The surface this binder covers is a largely helical patch on a bacterial transcriptional repressor, bordered by loops and short stretches of strand. The binder, a 94-residue minibinder, meets it with a beta sheet and its connecting loops. All structures and outcomes here come from computer models, and none has been checked in the laboratory.

Target sequence: MSIHITPKRQQILDVLKANTGTLSVANISQKLPNIDLVTIYRNLNLFVKEKLIKQVHLGAGEAQYEYQDKLHHHAVCTDCHKVIHFAAPDEKIRKLLGLSNFQVNELEVTVRGICDHSE

Starting binder: SLKEKRLKELVKVIKKLLKKNGKKIFKIQELKLEKGVSVNAFDKNGNVLAVTSYKEPDEDYPESDYVVIFLLEGGKVKEYEAKTLKELKEKLKQ

In silico complex, binder last:
Amino acid sequence: MSIHITPKRQQILDVLKANTGTLSVANISQKLPNIDLVTIYRNLNLFVKEKLIKQVHLGAGEAQYEYQDKLHHHAVCTDCHKVIHFAAPDEKIRKLLGLSNFQVNELEVTVRGICDHSE
Amino acid sequence: SLKEKRLKELVKVIKKLLKKNGKKIFKIQELKLEKGVSVNAFDKNGNVLAVTSYKEPDEDYPESDYVVIFLLEGGKVKEYEAKTLKELKEKLKQ
């Protein structure tokens, strides 16, 4: 689950964290001209495996990557009690809360509703 | 220089790999890194076809090795890693 975050790994993660959408390898490389493409690809693959980022496929184009802390938000079915773990952009959610002069160290969102569990 | 020799070797590797897989190279980029070298190949649209490197030991890579990342359709990649050029070439034949 945990990985060692080297300086190069942190630089790549910071680029992804600063962006609110998806980035291609080309986008990441432009922001990090001192890091070779092999290093970028190897670390993105590691981050996907460790679920720190998500790989998004947009058809025939190159893959896109989106920062994802981990699956710590929950959706609970109030009928069958199934729990779905999901990721969401924590920093965007934190800003929506409108808390000023308060340092938020951890955010966990739980939603409750009805899933499609007919089977 | 040793870096120049390694660049020439990686250029040959990446050209053979891409020719074997029916890929047409539009541009080859050769880079001298602080602790190694890298060779990248692109198609006419600027898309990455493959990237390669050899890196001398450093904090991030305590052992030197050759890496090839071949980009497949749909964003998939195939990675080859070896400690020697001979071993790398053997893996690429499979």
């Amino acid at each position: 689950m945990s990985i060692h975050i080297t300086p190069k790994r942190q630089q790549i993660l910071d680029v992804l964290k600063a962006n609110t959408g998806t980035l291609s390898v080309a986008n990441i490389s432009q922001k990090l001209p001192n890091i070779d493409l092999v290093t970028i690809y190897r670390n993105l693959n590691l981050f996907v495996k460790e679920k720190l980022i998500k790989q998004v496929h947009l058809g025939a184009g190159e893959a896109q990557y989106e920062y994802q802390d981990k699956l710590h938000h929950h959706a609970v079915c109030t009928d069958c009690h199934k729990v779905i773990h999901f990721a969401a952009p924590d920093e965007k959610i934190r800003k929506l809360l409108g808390l000023s002069n308060f340092q938020v160290n951890e955010l966990e969102v739980t939603v409750r509703g009805i899933c499609d569990h007919s089977e | 220089s040793l870096k120049e020799k390694r660049l020439k070797e990686l250029v040959k590797v990446i050209k053979k790999l891409l020719k074997k897989n029916g890929k047409k190279i539009f541009k080859i980029q050769e880079l001298k890194l602080e602790k190694g070298v890298s060779v990248n190949a692109f198609d006419k649209n600027g898309n990455v076809l493959a990237v390669t490197s050899y890196k001398e030991p450093d904090e991030d890579y305590p052992e030197s090795d050759y890496v090839v990342i071949f980009l497949l359709e749909g964003g998939k990649v195939k990675e080859y890693e070896a400690k020697t050029l001979k071993e790398l070439k053997e893996k690429l034949k499979q």

Residues belong to the binder unless marked as the target's. At the outset, strand residues Phe42, Val51, Val67, Ile69 and Leu71 lie over target Leu37, Val38 and Tyr41. Lys55 forms a salt bridge with target Asp36, while Glu79 and Glu81 pair with target Arg42. Each step alters the incumbent, the best design so far, and is compared with it. Substitutions carry forward only when the variant ranks higher.

What does p.Asp58Arg/p.Asp60Tyr/p.Tyr61Asp/p.Glu79Lys do to the starting design? It ranks far lower. Beforehand, loop residues Asp60 and Tyr61 rest on target Thr6 and Arg42 respectively, and Asp58 grazes target Lys8. The variant has no reliable pose, but turning Asp58 and Glu79 positive beside basic target residues plausibly causes repulsion.

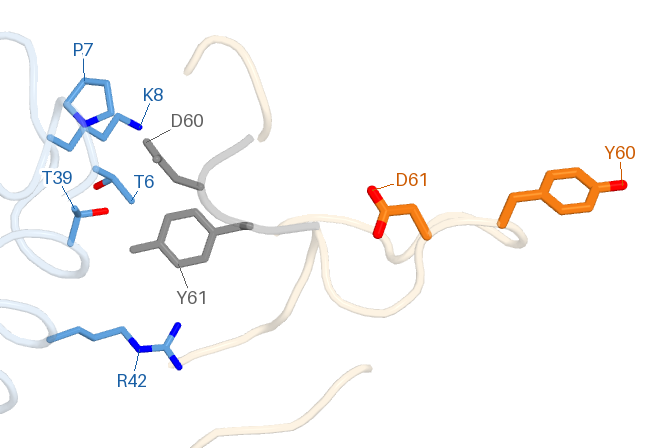
Close-up of p.Asp60Tyr/p.Tyr61Asp, overlaid on the earlier pose near target Thr6, Lys8 and Arg42, with old side chains gray, new ones orange and target residues blue. Here and below, any dashes link polar atoms that lie close in one sampled model; only those that persist from model to model count as bonds in the text.

How does p.Leu33Tyr/p.Lys55Arg/p.Asp65Thr/p.Gly74Leu fare? Predicted affinity falls. In the incumbent, Leu33 and Lys55 meet target Asp36, Asp65 brushes target Arg42, and the Gly74 backbone hydrogen-bonds to target His57. The variant cannot be placed with confidence, so the cause stays open.

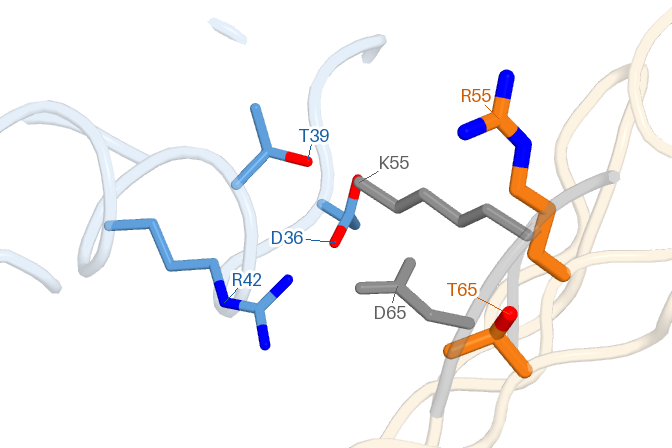
Close-up of p.Lys55Arg/p.Asp65Thr with target Asp36, Thr39 and Arg42.

What comes of p.Tyr61Phe/p.Val67Ile/p.Leu71Pro/p.Glu81Ala? The variant ranks higher and becomes the incumbent. Phe61, lacking the hydroxyl, now lies against target Asn43 as well as Arg42, and neighbouring Asp60 gains a hydrogen bond to target Asn43. On the fourth strand, Ile67 keeps valine's contacts with target Val38 and Arg42. Pro71 only skims target Tyr41, which Val77 now reaches. Better seating of the loop may outweigh the loss of Glu81's salt bridge, though no substitution can be credited alone.

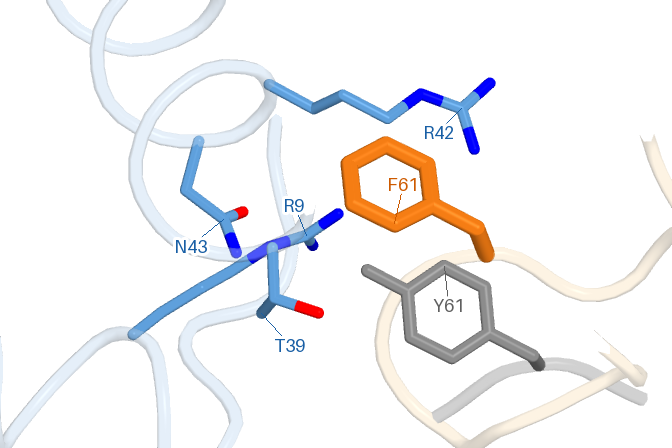
Close-up of p.Tyr61Phe with target Arg9, Thr39, Arg42 and Asn43.

Where does p.Lys55Arg/p.Gly75Asp rank? Lower than the incumbent. Arg55 retains the bonds to target Asp36 and Thr39, but stops packing on target Val38 and brings its positive charge near target Lys8. Loop residue 75 exchanges a backbone hydrogen bond to target Gln55 for contact with target His57. Either change could be the cost.

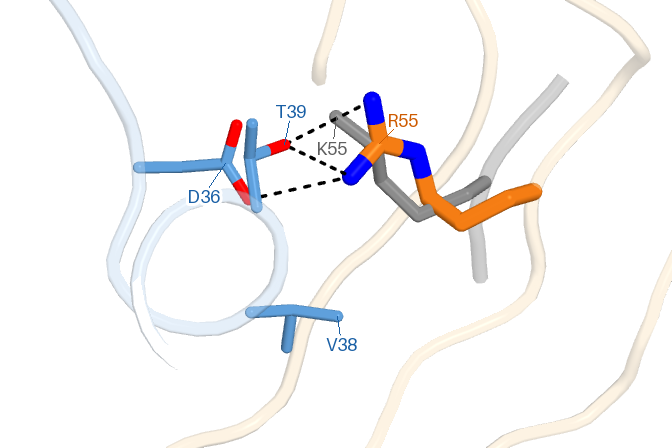
Close-up of p.Lys55Arg with target Asp36, Val38 and Thr39.

What happens with p.Leu33Arg/p.Phe61Ile? Predicted affinity holds about level, and the incumbent stays. On the first strand, Arg33 replaces simple packing against target Asp36 with a salt bridge, and hydrogen-bonds to the backbone of target Pro33. Ile61, however, loses target Asn43 and scarcely reaches target Arg42. Gains and losses may cancel.

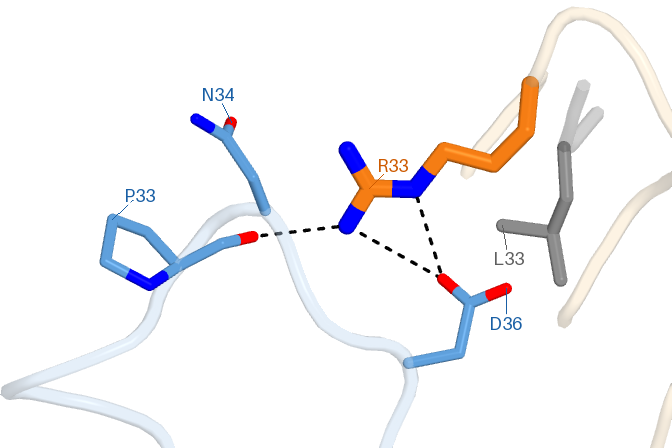
Close-up of p.Leu33Arg with target Pro33, Asn34 and Asp36.

How does the design respond to p.Asn47Lys/p.Asp60Met? It ranks lower. Lys47 reaches target Glu62, where asparagine has no lasting contact. Met60 still packs against target Thr6 and Arg9, but aspartate's hydrogen bonds to target Thr6 and Asn43 vanish, as does the backbone bond to target Arg9. A greasy side chain seems a poor substitute in this polar spot.

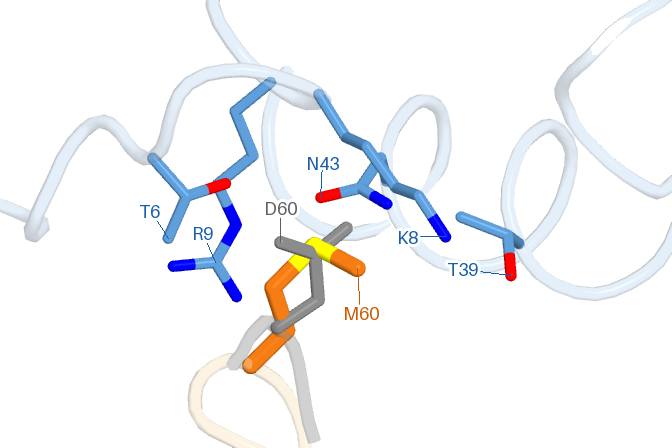
Close-up of p.Asp60Met with target Thr6, Arg9 and Asn43.

What follows from p.Asp58Val/p.Gly74Ala? Predicted affinity falls sharply. Loop position 58 has no stable target contact before or after, and Ala74 keeps glycine's backbone hydrogen bond to target His57. The contacts do not explain this result.

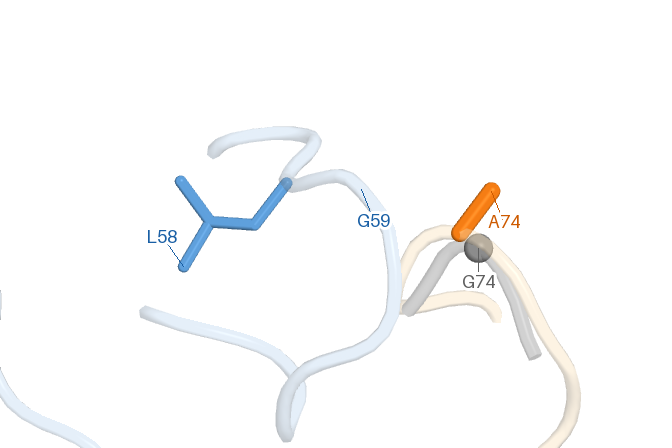
Close-up of p.Gly74Ala with target Leu58 and Gly59.

What is the effect of p.Phe42Trp/p.Glu63Lys? Predicted affinity rises, and both substitutions carry forward. Trp42, on the second strand, covers target Leu37 as phenylalanine does, with a broader ring. Loop position 63 makes no steady contact in either form. Nearby, Val48 now meets target Leu37 and Glu62, and Asn47 also touches target Glu62. Fuller burial of the leucine is a plausible, though unisolated, reason.

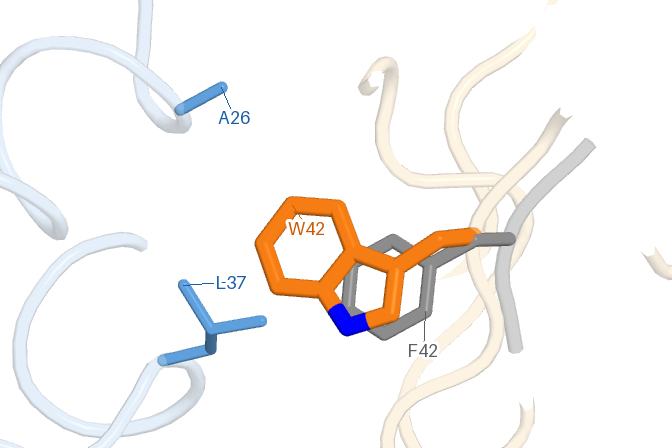
Close-up of p.Phe42Trp with target Ala26 and Leu37.

Where does p.Phe61Asp/p.Ile69Lys leave the design? It ranks far lower. Asp61 hardly touches target Arg42, despite the opposite charge, and gives up the ring's contact with target Asn43. Asp60 loses packing on target Thr6 and Arg9. Lys69 still lies on target Tyr41 but sets a positive charge beside target Arg42. Both positions appear better served by nonpolar packing.

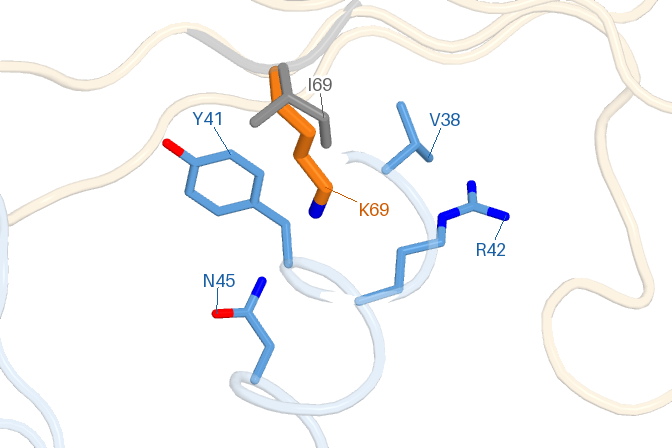
Close-up of p.Ile69Lys, with the old binder overlaid on the new pose, beside target Val38, Tyr41 and Arg42.

How does p.Asp58Ser/p.Asp65Tyr compare? Predicted affinity falls steeply. Ser58 loses a faint contact with target Lys8. On the fourth strand, Asp65's salt bridge with target Arg42 disappears, and Tyr65 finds no steady partner. The pose shifts and Trp42 leaves target Leu37, suggesting that one or both acids help position the binder.

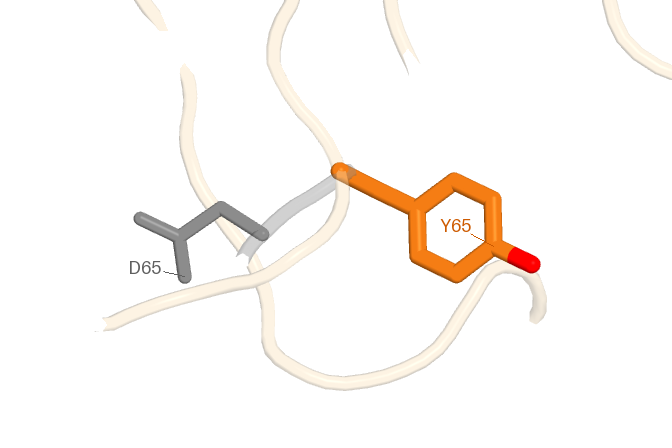
Close-up of p.Asp65Tyr, with the old binder overlaid on the new pose and no target residue near enough to draw.

What does p.Asn40Asp/p.Gly74Tyr bring? It ranks higher and takes over as incumbent. Strand residue 40 touches target Leu37 in both forms. Tyr74 keeps the backbone bond to target His57, packs against target Gly59 and Ala60, and bonds backbone to backbone with that alanine. Gly75 adds a similar bond to target Gly61, while Asp60 loses a salt bridge with target Arg9. Small target residues leave backbone exposed for a flat ring to lie on, which may explain the pair's gain.

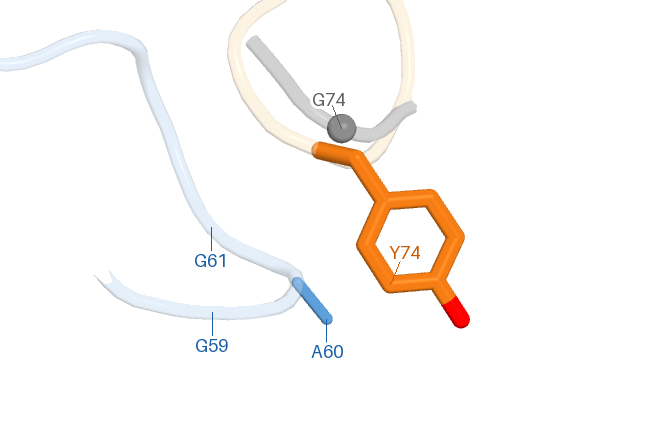
Close-up of p.Gly74Tyr with target Gly59, Ala60 and Gly61.

How does p.Val48Lys/p.Pro71Ala turn out? The variant ranks much lower. Loop residue Val48 spans target Leu37 and Tyr41, whereas lysine keeps only the tyrosine. Ala71 loses proline's contact with target Tyr41, and Trp42 comes away from target Ala26 and Leu37. Uncovering this hydrophobic patch is the likely cost.

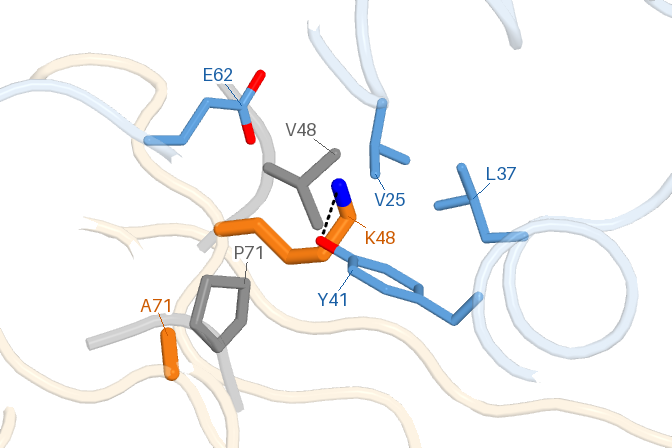
Close-up of p.Val48Lys/p.Pro71Ala with target Leu37, Tyr41 and Glu62.

What becomes of the design with p.Phe61Met/p.Pro71Arg? Predicted affinity falls a long way. Met61 keeps target Arg42 but trades target Asn43 for Val38 and Thr39. Arg71 touches target Glu62 instead of Tyr41. Trp42 slips off target Leu37, and Asp60 off target Arg9, so the flexible replacements seem to unsettle the surrounding fit.

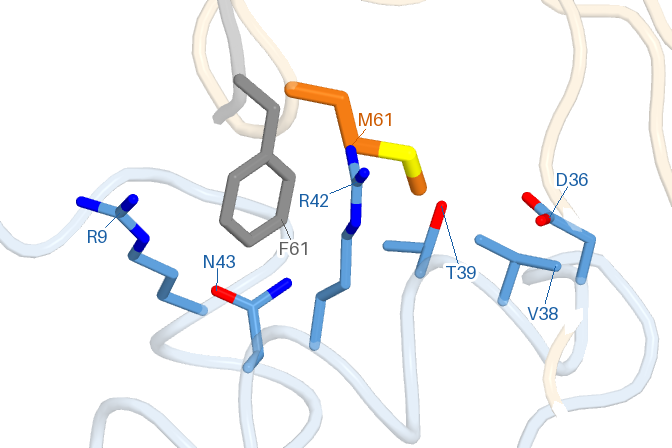
Close-up of p.Phe61Met with target Val38, Thr39, Arg42 and Asn43.

And what of p.Phe61Leu/p.Gly75Thr? It ranks far lower. The step removes the ring lying on target Arg42 and Asn43, along with the glycine whose backbone bonds to target Gln55 and Gly61. Branched threonine may suit that loop poorly, but without a dependable pose this remains a guess.

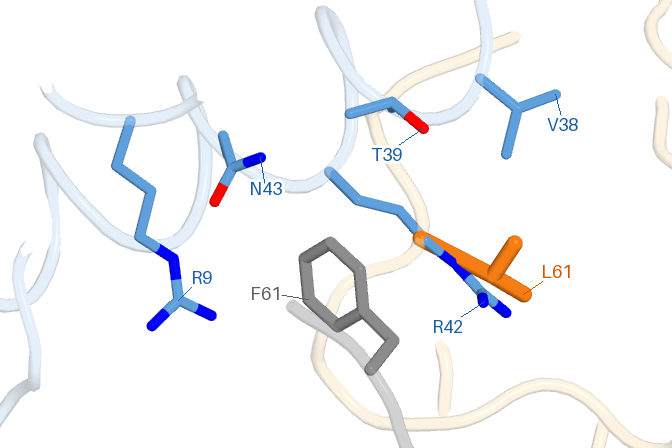
Close-up of p.Phe61Leu, overlaid on the earlier pose near target Arg9, Arg42 and Asn43.

What results from p.Asn47Gly/p.Ile67Val/p.Tyr74Gly/p.Gly75Asn? Predicted affinity falls. Gly47 only grazes target Glu62, which asparagine packs against, and Val67 keeps isoleucine's partners. Gly74 holds none of tyrosine's contacts. Asn75 retains the bond to target Gln55 and gains one to target His57, but loses target Gly61. A looser hold on this target loop probably contributes.

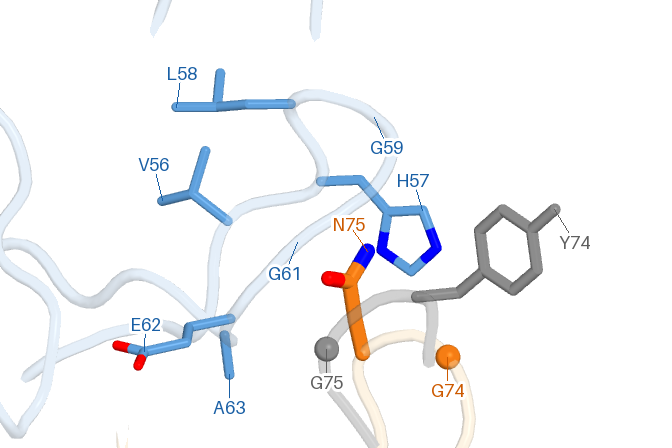
Close-up of p.Tyr74Gly/p.Gly75Asn with target His57, Gly59, Ala60 and Gly61.

How does p.Leu33Met/p.Glu59Ala/p.Pro71Lys/p.Tyr74His perform? It ranks far below the incumbent. Met33 still meets target Asp36, but loop residue Ala59 nearly loses glutamate's contact with target Thr6. Lys71 leaves target Tyr41 and just brushes target Glu62. His74 only skims the target loop that tyrosine packs on and bonds to, and Gly75 loses its bond to target Gln55. Several weakened contacts may add up.

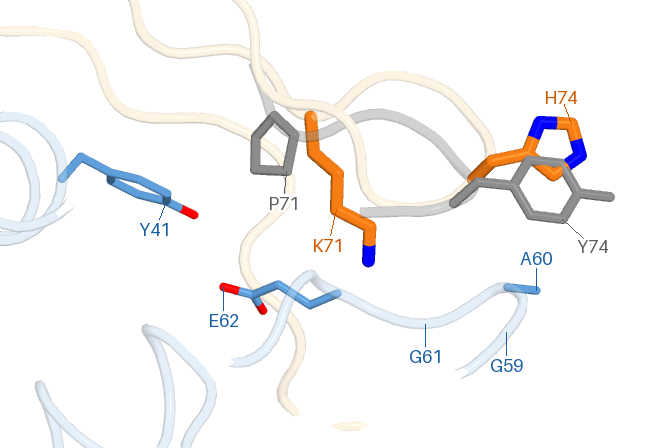
Close-up of p.Pro71Lys/p.Tyr74His with target Tyr41, Gly59, Ala60 and Glu62.

The best design overall carries p.Asn40Asp/p.Phe42Trp/p.Tyr61Phe/p.Glu63Lys/p.Val67Ile/p.Leu71Pro/p.Gly74Tyr/p.Glu81Ala. It ranks far higher than the start, and its interface is modelled with confidence.

Final binder: SLKEKRLKELVKVIKKLLKKNGKKIFKIQELKLEKGVSVDAWDKNGNVLAVTSYKEPDEDFPKSDYIVIFPLEYGKVKEYAAKTLKELKEKLKQ

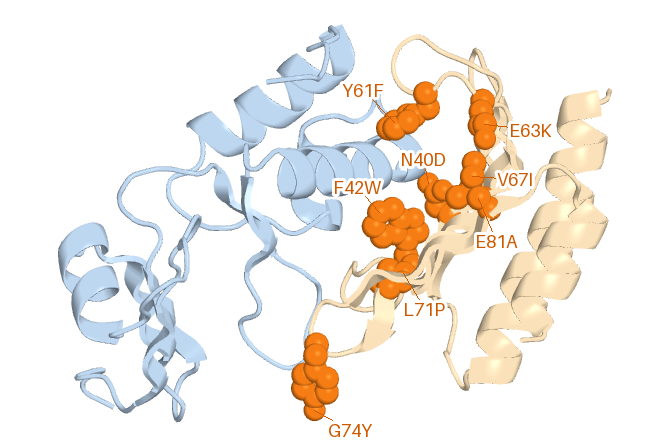
The whole final complex, with the target pale blue, the binder pale orange and side chains that differ from the start as orange spheres.

What does this target want from a binder? Since every step combines substitutions, the lessons for single positions are inferences. The predictions favor nonpolar cover for target Leu37, Val38 and Tyr41, supplied by Trp42, Val48, Val51, Ile67, Ile69, Pro71 and Val77. Around target Arg42 they favor a ring, Phe61, together with the acids Asp65 and Glu79. Asp60 suits the polar site formed by target Thr6, Arg9 and Asn43, and Lys55 suits target Asp36 and Thr39. Along the target loop from His57 to Gly61, they favor Tyr74 for packing and backbone bonding, followed by Gly75.

The predictions argue against new positive charges close to target Arg42, lysine at position 48, and arginine at position 55. Every variant that replaces Asp58, Gly75 or the acquired Pro71 ranks lower, although Asp58's sparse contacts do not show why. Non-aromatic residues at position 61 at best break even. An added contact seems to be of little use when it comes at the expense of the hydrophobic cover or the loops' hydrogen bonds.